# Varying an antibody Fv against a Rad60/SUMO-like protein

The target, from a Rad60/SUMO-like domain-containing protein of Lamiales: MVKGLSGRKKPAEEPVLPKVTICIAQDGDEVYFRYVRNKKIQNLLTLYCKEKNIDYRSVEFLFNGKRIATGRNANQLGMVDGDQIDVMTHNIGGG

The starting antibody Fv: VH: QITLKESGPTLVKPTQTLTLTCTFSGFSASDPDFIVSWIRQPPGKALEWLASIRNGRPDRYNPSLKSRLTVTKDTSKNQVVLTMTNMDPVDTATYYCARTDTTHFFYWGQGTLVTVSS VL: DIQMTQSPSSLSTSVGDRVTITCRASQDVHGPLAWYQQKPGKAPKLLIYDVDSLQSGVASRFSGSGSGTDFTFTISSLQPEDVATYFCQQFTKFPFTFGQGTKLEIK

Predicted complex (target, then binder):
């Protein structure tokens, strides 16, 4: 979301892509990502797994206690700044 | 308008326990997105994050100080309390409470200088 | 822990000059990064949040950019009221950490 609108930016400047800050949590470890709202959440989850050296298919991703529809973007999921995705190993009580 | 204000002793002796209170207005300790943090700054030195108290998520403490810190809140009084045990002269600093708007410290109290000396 | 290292540690320059301050992280910063201004005896003031977003009420001469481990804060034309210490802060993971600061003076 673009801020500072009372001072108005020039119309010819590049548009600011709307972003959201998403927390990805696993085993009490929290990592925050600044992410474009209109991009599939799967790309963020893939990045997380790559950074953690985790096989994407070995884990489940939960948002609000439910398996996340990874083909949707943050806007479609209704995500706001600080929202949390939980990463769970298979067979440990995914929600 | 959101405001925060730190209160407590300005002078403590080594080994004593420091108790600081953050009194705030313009938001509620019962809000789902409630986050208040404590940060300190020794004179002329960098800021150091101490702790965050959050609704719906675990409280977080700086691991270098974790055994010495406790953060609690009193929703009815709109207060957050920091307790720091076994104070030492190196803990002399200005202590701030701040409201985090999810990711950054947008609202800061004025700070309170705590001097630890004999 | 993610360490934030600023350079330069201090800077003295003239009114109207362009000022550039850098922050280097010890590991990738994926989350928001902020820039603060602090004047003596005062609480920090947030200038830039989310790497490059200007906080409401902050002059347009201030800007931020960067990604990964390298972040830049810029004052396009230094003003007398900009004398202060400036520092960055990462919000990727706990413990949240701050740069050691850059003291900006006018000669």
């Amino acid at each position: 979301m673009v801020k500072g609108l009372s001072g108005r930016k020039k119309p010819a400047e590049e548009p600011v892509l709307p972003k959201v800050t998403i927390c990805i949590a696993q085993d009490g470890d929290e990592v925050y990502f600044r992410y474009v709202r209109n991009k599939k959440i799967q790309n963020l989850l893939t990045l997380y797994c790559k950074e953690k050296n985790i096989d994407y298919r070995s884990v489940e991703f939960l948002f609000n206690g439910k398996r996340i529809a990874t083909g949707r973007n943050a806007n479609q999921l209704g995500m706001v700044d600080g929202d949390q995705i939980d990463v769970m190993t298979h067979n440990i009580g995914g929600g | 308008q959101i405001t925060l204000k730190e209160s407590g002793p300005t002078l403590v002796k080594p080994t004593q326990t420091l108790t600081l209170t953050c009194t705030f207005s313009g938001f509620s300790a019962s809000d789902p997105d409630f986050i208040v943090s404590w940060i300190r700054q020794p004179p002329g030195k960098a800021l150091e994050w101490l702790a965050s108290i959050r609704n719906g998520r675990p409280d977080r403490y700086n691991p270098s100080l974790k055994s010495r810190l406790t953060v609690t809140k009193d929703t009815s009084k709109n207060q957050v309390v920091l307790t720091m045990t076994n104070m030492d002269p190196v803990d002399t600093a200005t202590y701030y409470c701040a409201r985090t708007d999810t990711t950054h410290f947008f609202y800061w109290g004025q700070g309170t200088l705590v001097t630890v000396s004999s | 822990d993610i360490q934030m290292t600023q350079s330069p540690s201090s800077l003295s320059t003239s009114v109207g000059d362009r000022v550039t301050i850098t922050c280097r992280a010890s590991q990738d910063v994926h989350g928001p990064l902020a820039w603060y201004q602090q004047k003596p005896g005062k609480a920090p003031k947030l200038l830039i949040y989310d790497v490059d977003s200007l906080q409401s009420g902050v002059a347009s001469r201030f800007s931020g950019s960067g990604s990964g481990t390298d972040f830049t804060f810029t004052i396009s034309s230094l003003q007398p009221e900009d004398v202060a210490t400036y520092f960055c802060q990462q919000f990727t993971k706990f413990p949240f950490t701050f740069g050691q600061g850059t003291k900006l003076e006018i000669k």

The site centred on the target's strand from Glu30 to Arg34, with helical Glu51 and loop residues Asp81 and Gly82 nearby. Structures and binding effects alike were computed, not measured. Numbering runs sequentially along each chain, and each design was compared with its parent sequence, the best up to that point.

## The central strand and neighbouring loop

The design combining heavy R57I and light G31W showed a large loss in predicted affinity. Heavy Arg57 had hydrogen-bonded to target Tyr32 and Gly82, and light Gly31 had paired backbones with that tyrosine. The variant could not be placed reliably. Tryptophan may have crowded the backbone pairing, but neither mutation was tested alone.

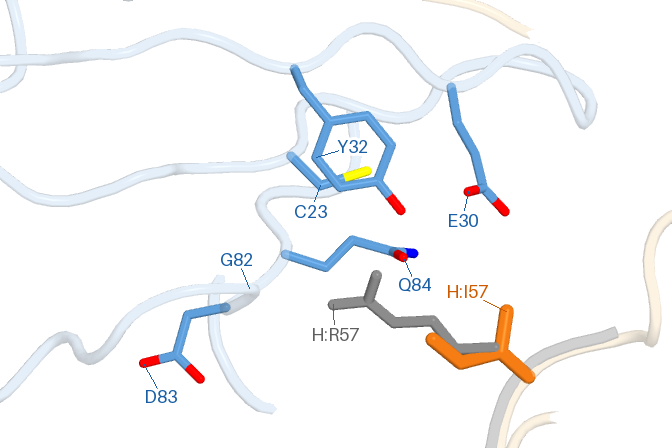
Heavy R57I overlaid on the parent pose near target Tyr32 and Gly82, with the old side chain gray, the new orange and target residues blue. The close-ups each come from a single predicted structure, whose polar contacts are dashed; the text goes by what most predictions agree on, which may be fewer bonds.

Once light G31L and D50F were introduced, the Fv was predicted to bind far more loosely. No dependable pose emerged. Phenylalanine could not preserve light Asp50's salt bridge to target Arg34, and leucine added bulk where glycine had approached the strand, so either could have contributed.

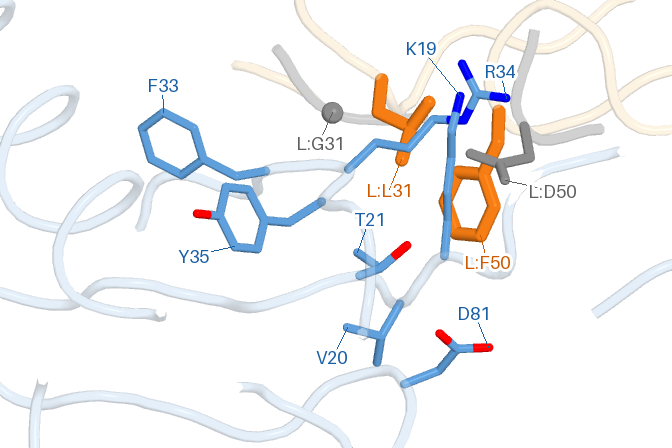
Light G31L and D50F overlaid on the parent pose near target Phe33 and Arg34.

With heavy R57K and T102V, modelled binding got better. Heavy Lys57 kept the hydrogen bond to target Gly82 and exchanged the one to Tyr32 for one to Gln84. Heavy Val102 still lay against target Asp81 and Gly82 and also reached Tyr32, whose ring plausibly suited a methyl in place of threonine's hydroxyl. Both mutations were carried forward.

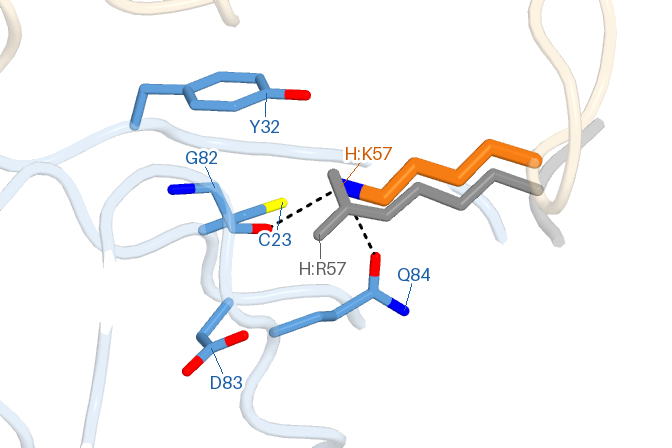
Heavy R57K beside target Tyr32, Gly82 and Gln84.

Applied to this new parent sequence, heavy R60K with light D50E and F91H was predicted to be neutral and was not kept. Heavy Lys60 lost the salt bridge to target Glu30. Light Glu50 hydrogen-bonded through its backbone to target Arg34 but brought negative charge near Asp81. Light residue 91 grazed target Tyr32 as before.

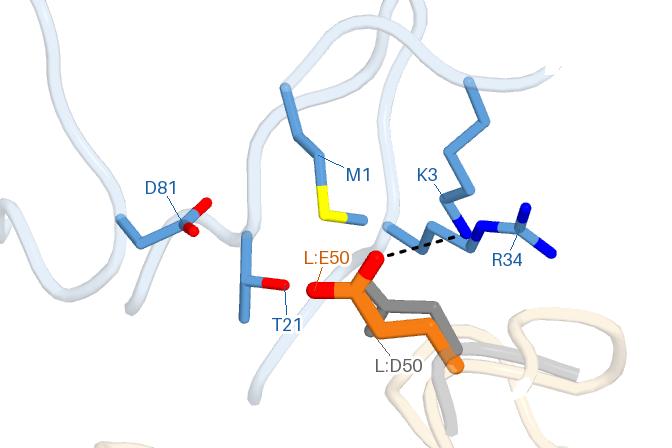
Light D50E beside target Arg34 and Asp81.

Heavy R54L with light G31F gave a large loss in computed affinity. Leucine could supply neither heavy Arg54's salt bridge to target Glu30 nor its hydrogen bond to Tyr32. Again a design with bulk at light position 31 had no trustworthy pose, suggesting little room there, although a second mutation accompanied it each time.

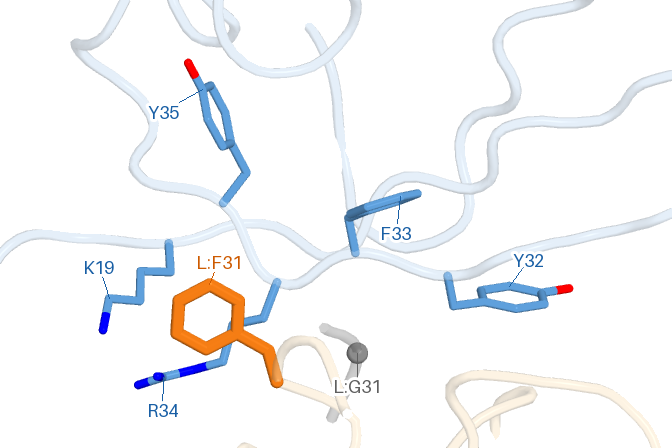
Light G31F overlaid on the parent pose near target Tyr32, Phe33 and Arg34.

Once heavy K57N and T103I were made, the Fv was expected to bind more loosely. The shorter heavy Asn57 lost the hydrogen bonds to target Gly82 and Gln84, while heavy Ile103 gave up threonine's packing against target Tyr32. Which loss mattered remained unresolved.

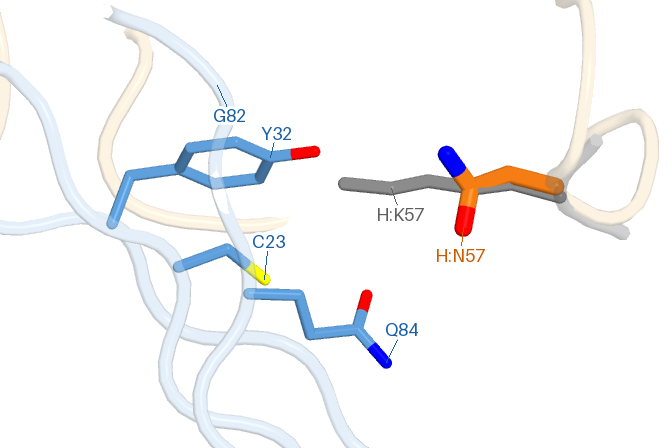
Heavy K57N beside target Gly82 and Gln84.

## The light chain between strand and helix

For light F91I and K93N, predicted binding stayed about where it was, and the parent sequence stood. Light Asn93 removed a positive charge near target Lys52 and rested against Val31, without evident benefit. Light Ile91, like phenylalanine, only brushed target Tyr32.

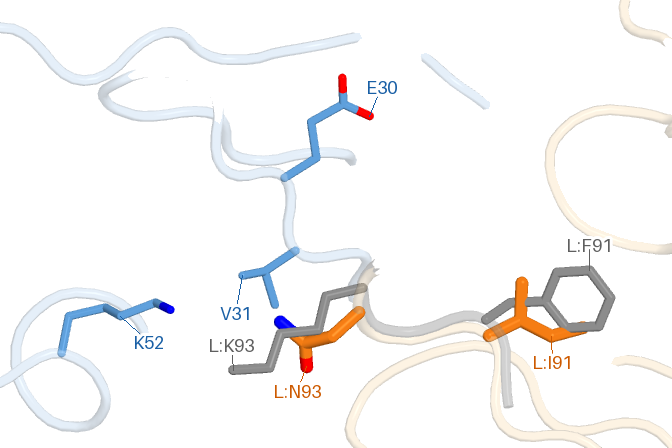
Light K93N and F91I with target Glu30, Val31 and Lys52.

Together, heavy K57E and light H30W were predicted to be strongly detrimental. Heavy Glu57 reversed the charge and lost lysine's hydrogen bonds. Light Trp30 reached target Leu47 but lacked histidine's hydrogen bond to Glu51. Elsewhere, heavy Arg60 lost its bond to target Gly28 and its packing against Glu30. Added packing on target Thr21 and Tyr32 apparently could not compensate.

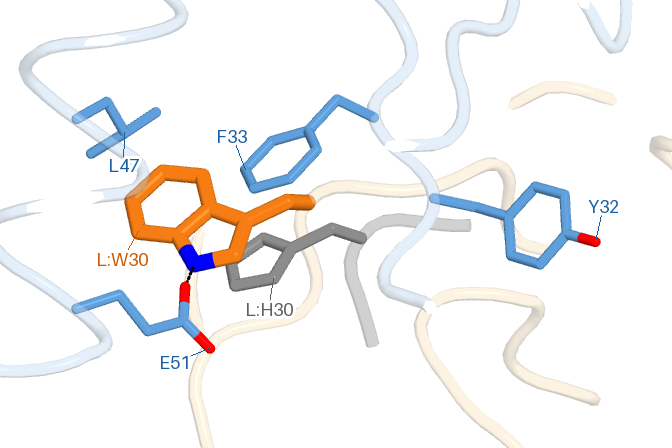
Light H30W beside target Phe33, Leu47 and Glu51.

Light P32V with T92S brought a gain in predicted affinity and became the parent sequence. Light Pro32 had touched target Thr21, whereas valine nestled against Tyr32 and Phe33. Light Ser92 kept its backbone pairing with target Tyr32 and added another hydrogen bond to that backbone. Heavy Lys57 also gained a bond to this tyrosine, while light Lys93 met target Val31 and formed a salt bridge with Glu51. The pair may have seated the Fv better along the strand.

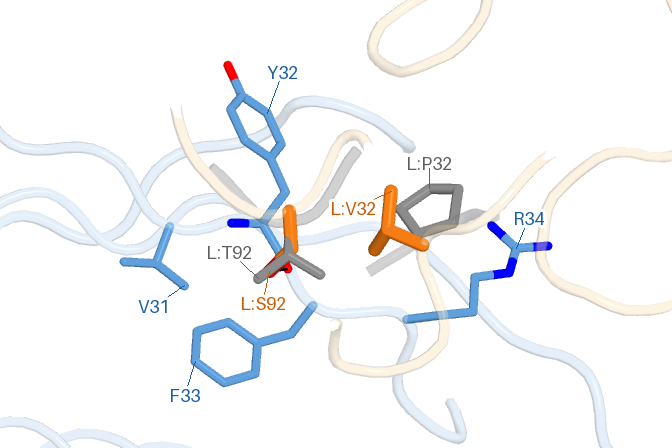
Light T92S and P32V near target Tyr32 and Phe33, with the old binder overlaid on the new pose.

When it came to heavy F106D with light F91G and S92T, modelled binding improved, and all three were kept. The contacts did not explain why. Heavy residue 106 had no stable target contact before or after, light residue 91 still skimmed target Tyr32, and light Thr92 retained both of serine's hydrogen bonds.

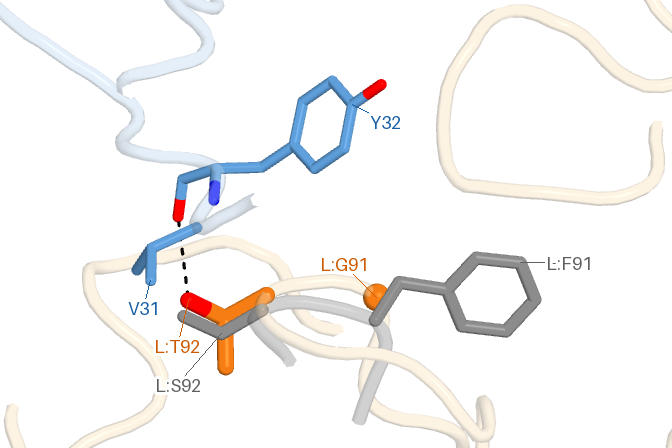
Light S92T and F91G beside target Val31 and Tyr32.

In this background, heavy R60K with light H30F was predicted to be neutral and was set aside. Heavy Lys60 preserved arginine's contacts, this time including the salt bridge to target Glu30. Light Phe30 traded the hydrogen bond to target Glu51 for packing against Val31, Leu47 and Glu51, perhaps an even exchange.

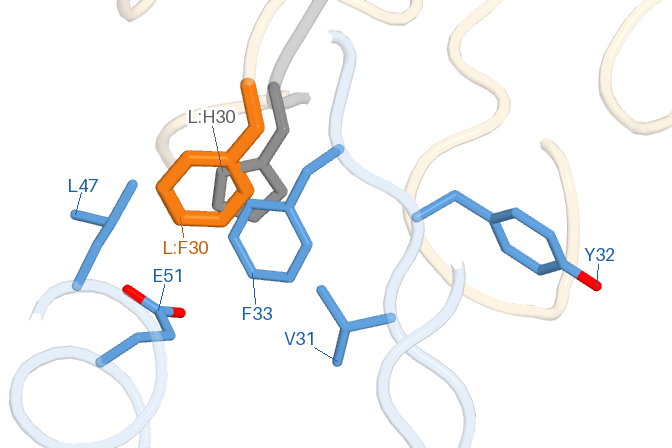
Light H30F among target Val31, Phe33, Leu47 and Glu51.

## Around the rim of the interface

Heavy K57G and D101N with light L54H produced essentially no change in computed affinity and were not retained. Heavy Gly57 gave up contacts with target Tyr32, Gly82 and Gln84, while light Phe94 gained packing on that tyrosine. The other two mutated positions made no lasting target contact. Lysine therefore seemed dispensable here despite its hydrogen bonds.

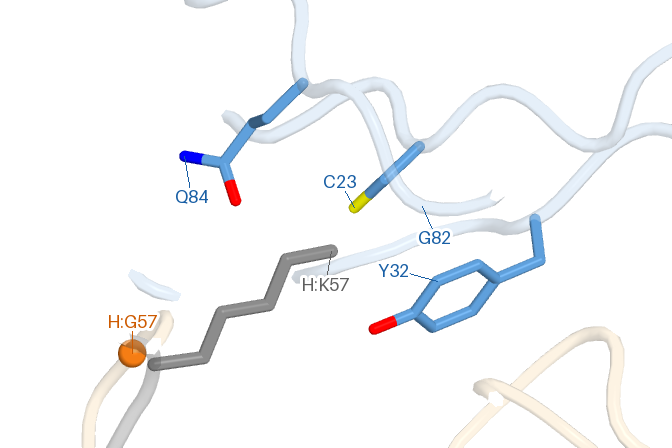
Heavy K57G near target Tyr32, Gly82 and Gln84.

With light H30Y and T92S in place, the Fv was predicted to bind much as before, so the parent sequence remained. Light Tyr30 kept a hydrogen bond to target Glu51 and added packing on Val31, Leu47 and Glu51, while light Ser92 bonded as threonine had. Light Lys93 lost its salt bridge to target Glu51, possibly offsetting the extra packing.

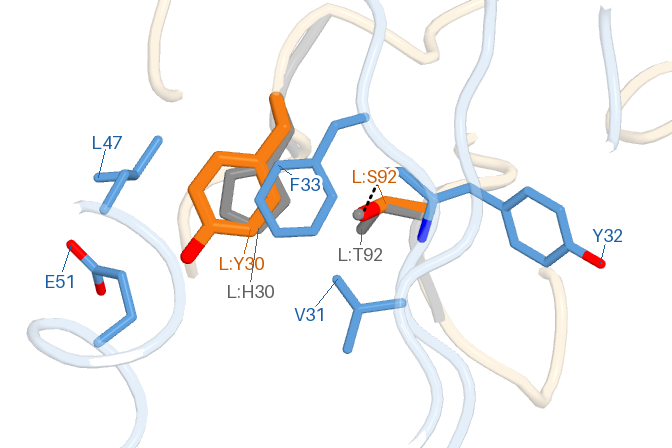
Light H30Y and T92S with target Tyr32, Leu47 and Glu51.

As for heavy D33I and light S56Y, modelled binding held roughly level, and neither was adopted. Neither position engaged the target consistently before or after, so the more hydrophobic side chains presumably had nothing to settle against.

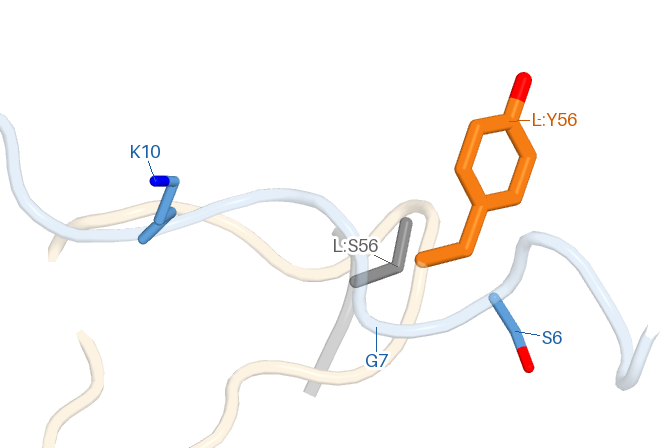
Light S56Y with target Ser6, Gly7 and Lys10.

Applied together, heavy K57R and D101N with light S56T were predicted to be neutral and were not carried forward. Heavy Arg57 reproduced lysine's contacts with target Tyr32, Gly82 and Gln84, consistent with their similar reach and charge. The other two positions remained without a regular partner on the target.

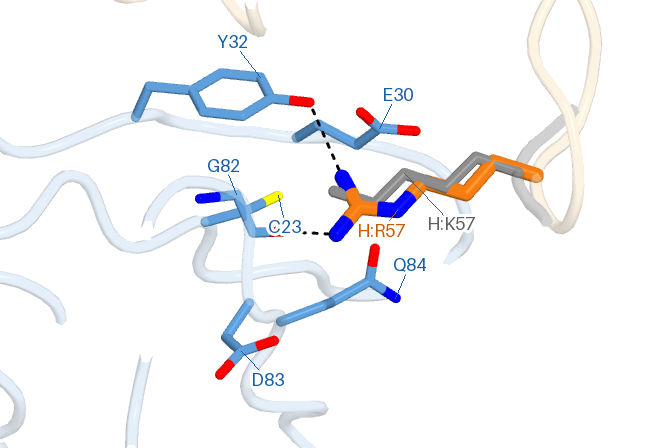
Heavy K57R beside target Tyr32, Gly82 and Gln84.

## The whole interface

The best design carried heavy R57K, T102V and F106D with light P32V and F91G. Its interface was modelled with confidence, and its predicted binding was far better than the starting Fv's.

Its sequence was: VH: QITLKESGPTLVKPTQTLTLTCTFSGFSASDPDFIVSWIRQPPGKALEWLASIRNGKPDRYNPSLKSRLTVTKDTSKNQVVLTMTNMDPVDTATYYCARTDVTHFDYWGQGTLVTVSS VL: DIQMTQSPSSLSTSVGDRVTITCRASQDVHGVLAWYQQKPGKAPKLLIYDVDSLQSGVASRFSGSGSGTDFTFTISSLQPEDVATYFCQQGTKFPFTFGQGTKLEIK

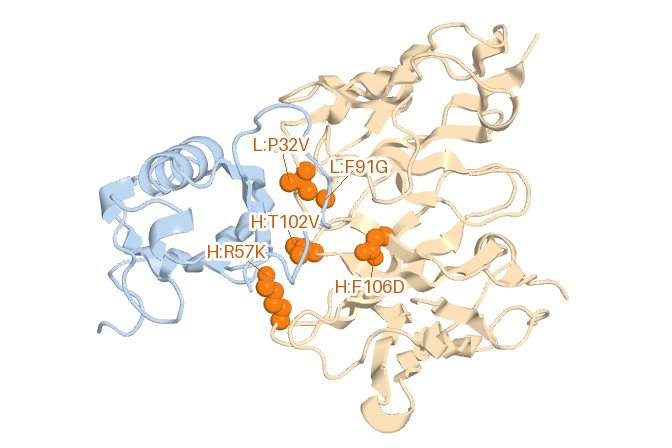
The final complex, with the target pale blue, the binder pale orange and side chains that differ from the start as orange spheres.

The predictions favored a close fit along the target's central strand. Compact side chains at light Val32, heavy Val102 and heavy Thr103 surrounded target Tyr32, and threonine or serine at light 92 bonded to its backbone. Complementary charges flanked this core: heavy Arg54 and Arg60 met target Glu30, light Asp50 met target Arg34, and light Lys93 met target Glu51. Light 30 paired backbones with target Arg34 and accepted histidine, phenylalanine or tyrosine, while heavy 57 accepted lysine, arginine or even glycine.

Because mutations always came in groups, individual effects remained inferences. The predictions argued most consistently for keeping light Gly31 free of bulk. They also disfavored designs that removed the charge of heavy Arg54 or light Asp50, paired heavy Asn57 with Ile103, or combined an acidic heavy 57 with tryptophan at light 30.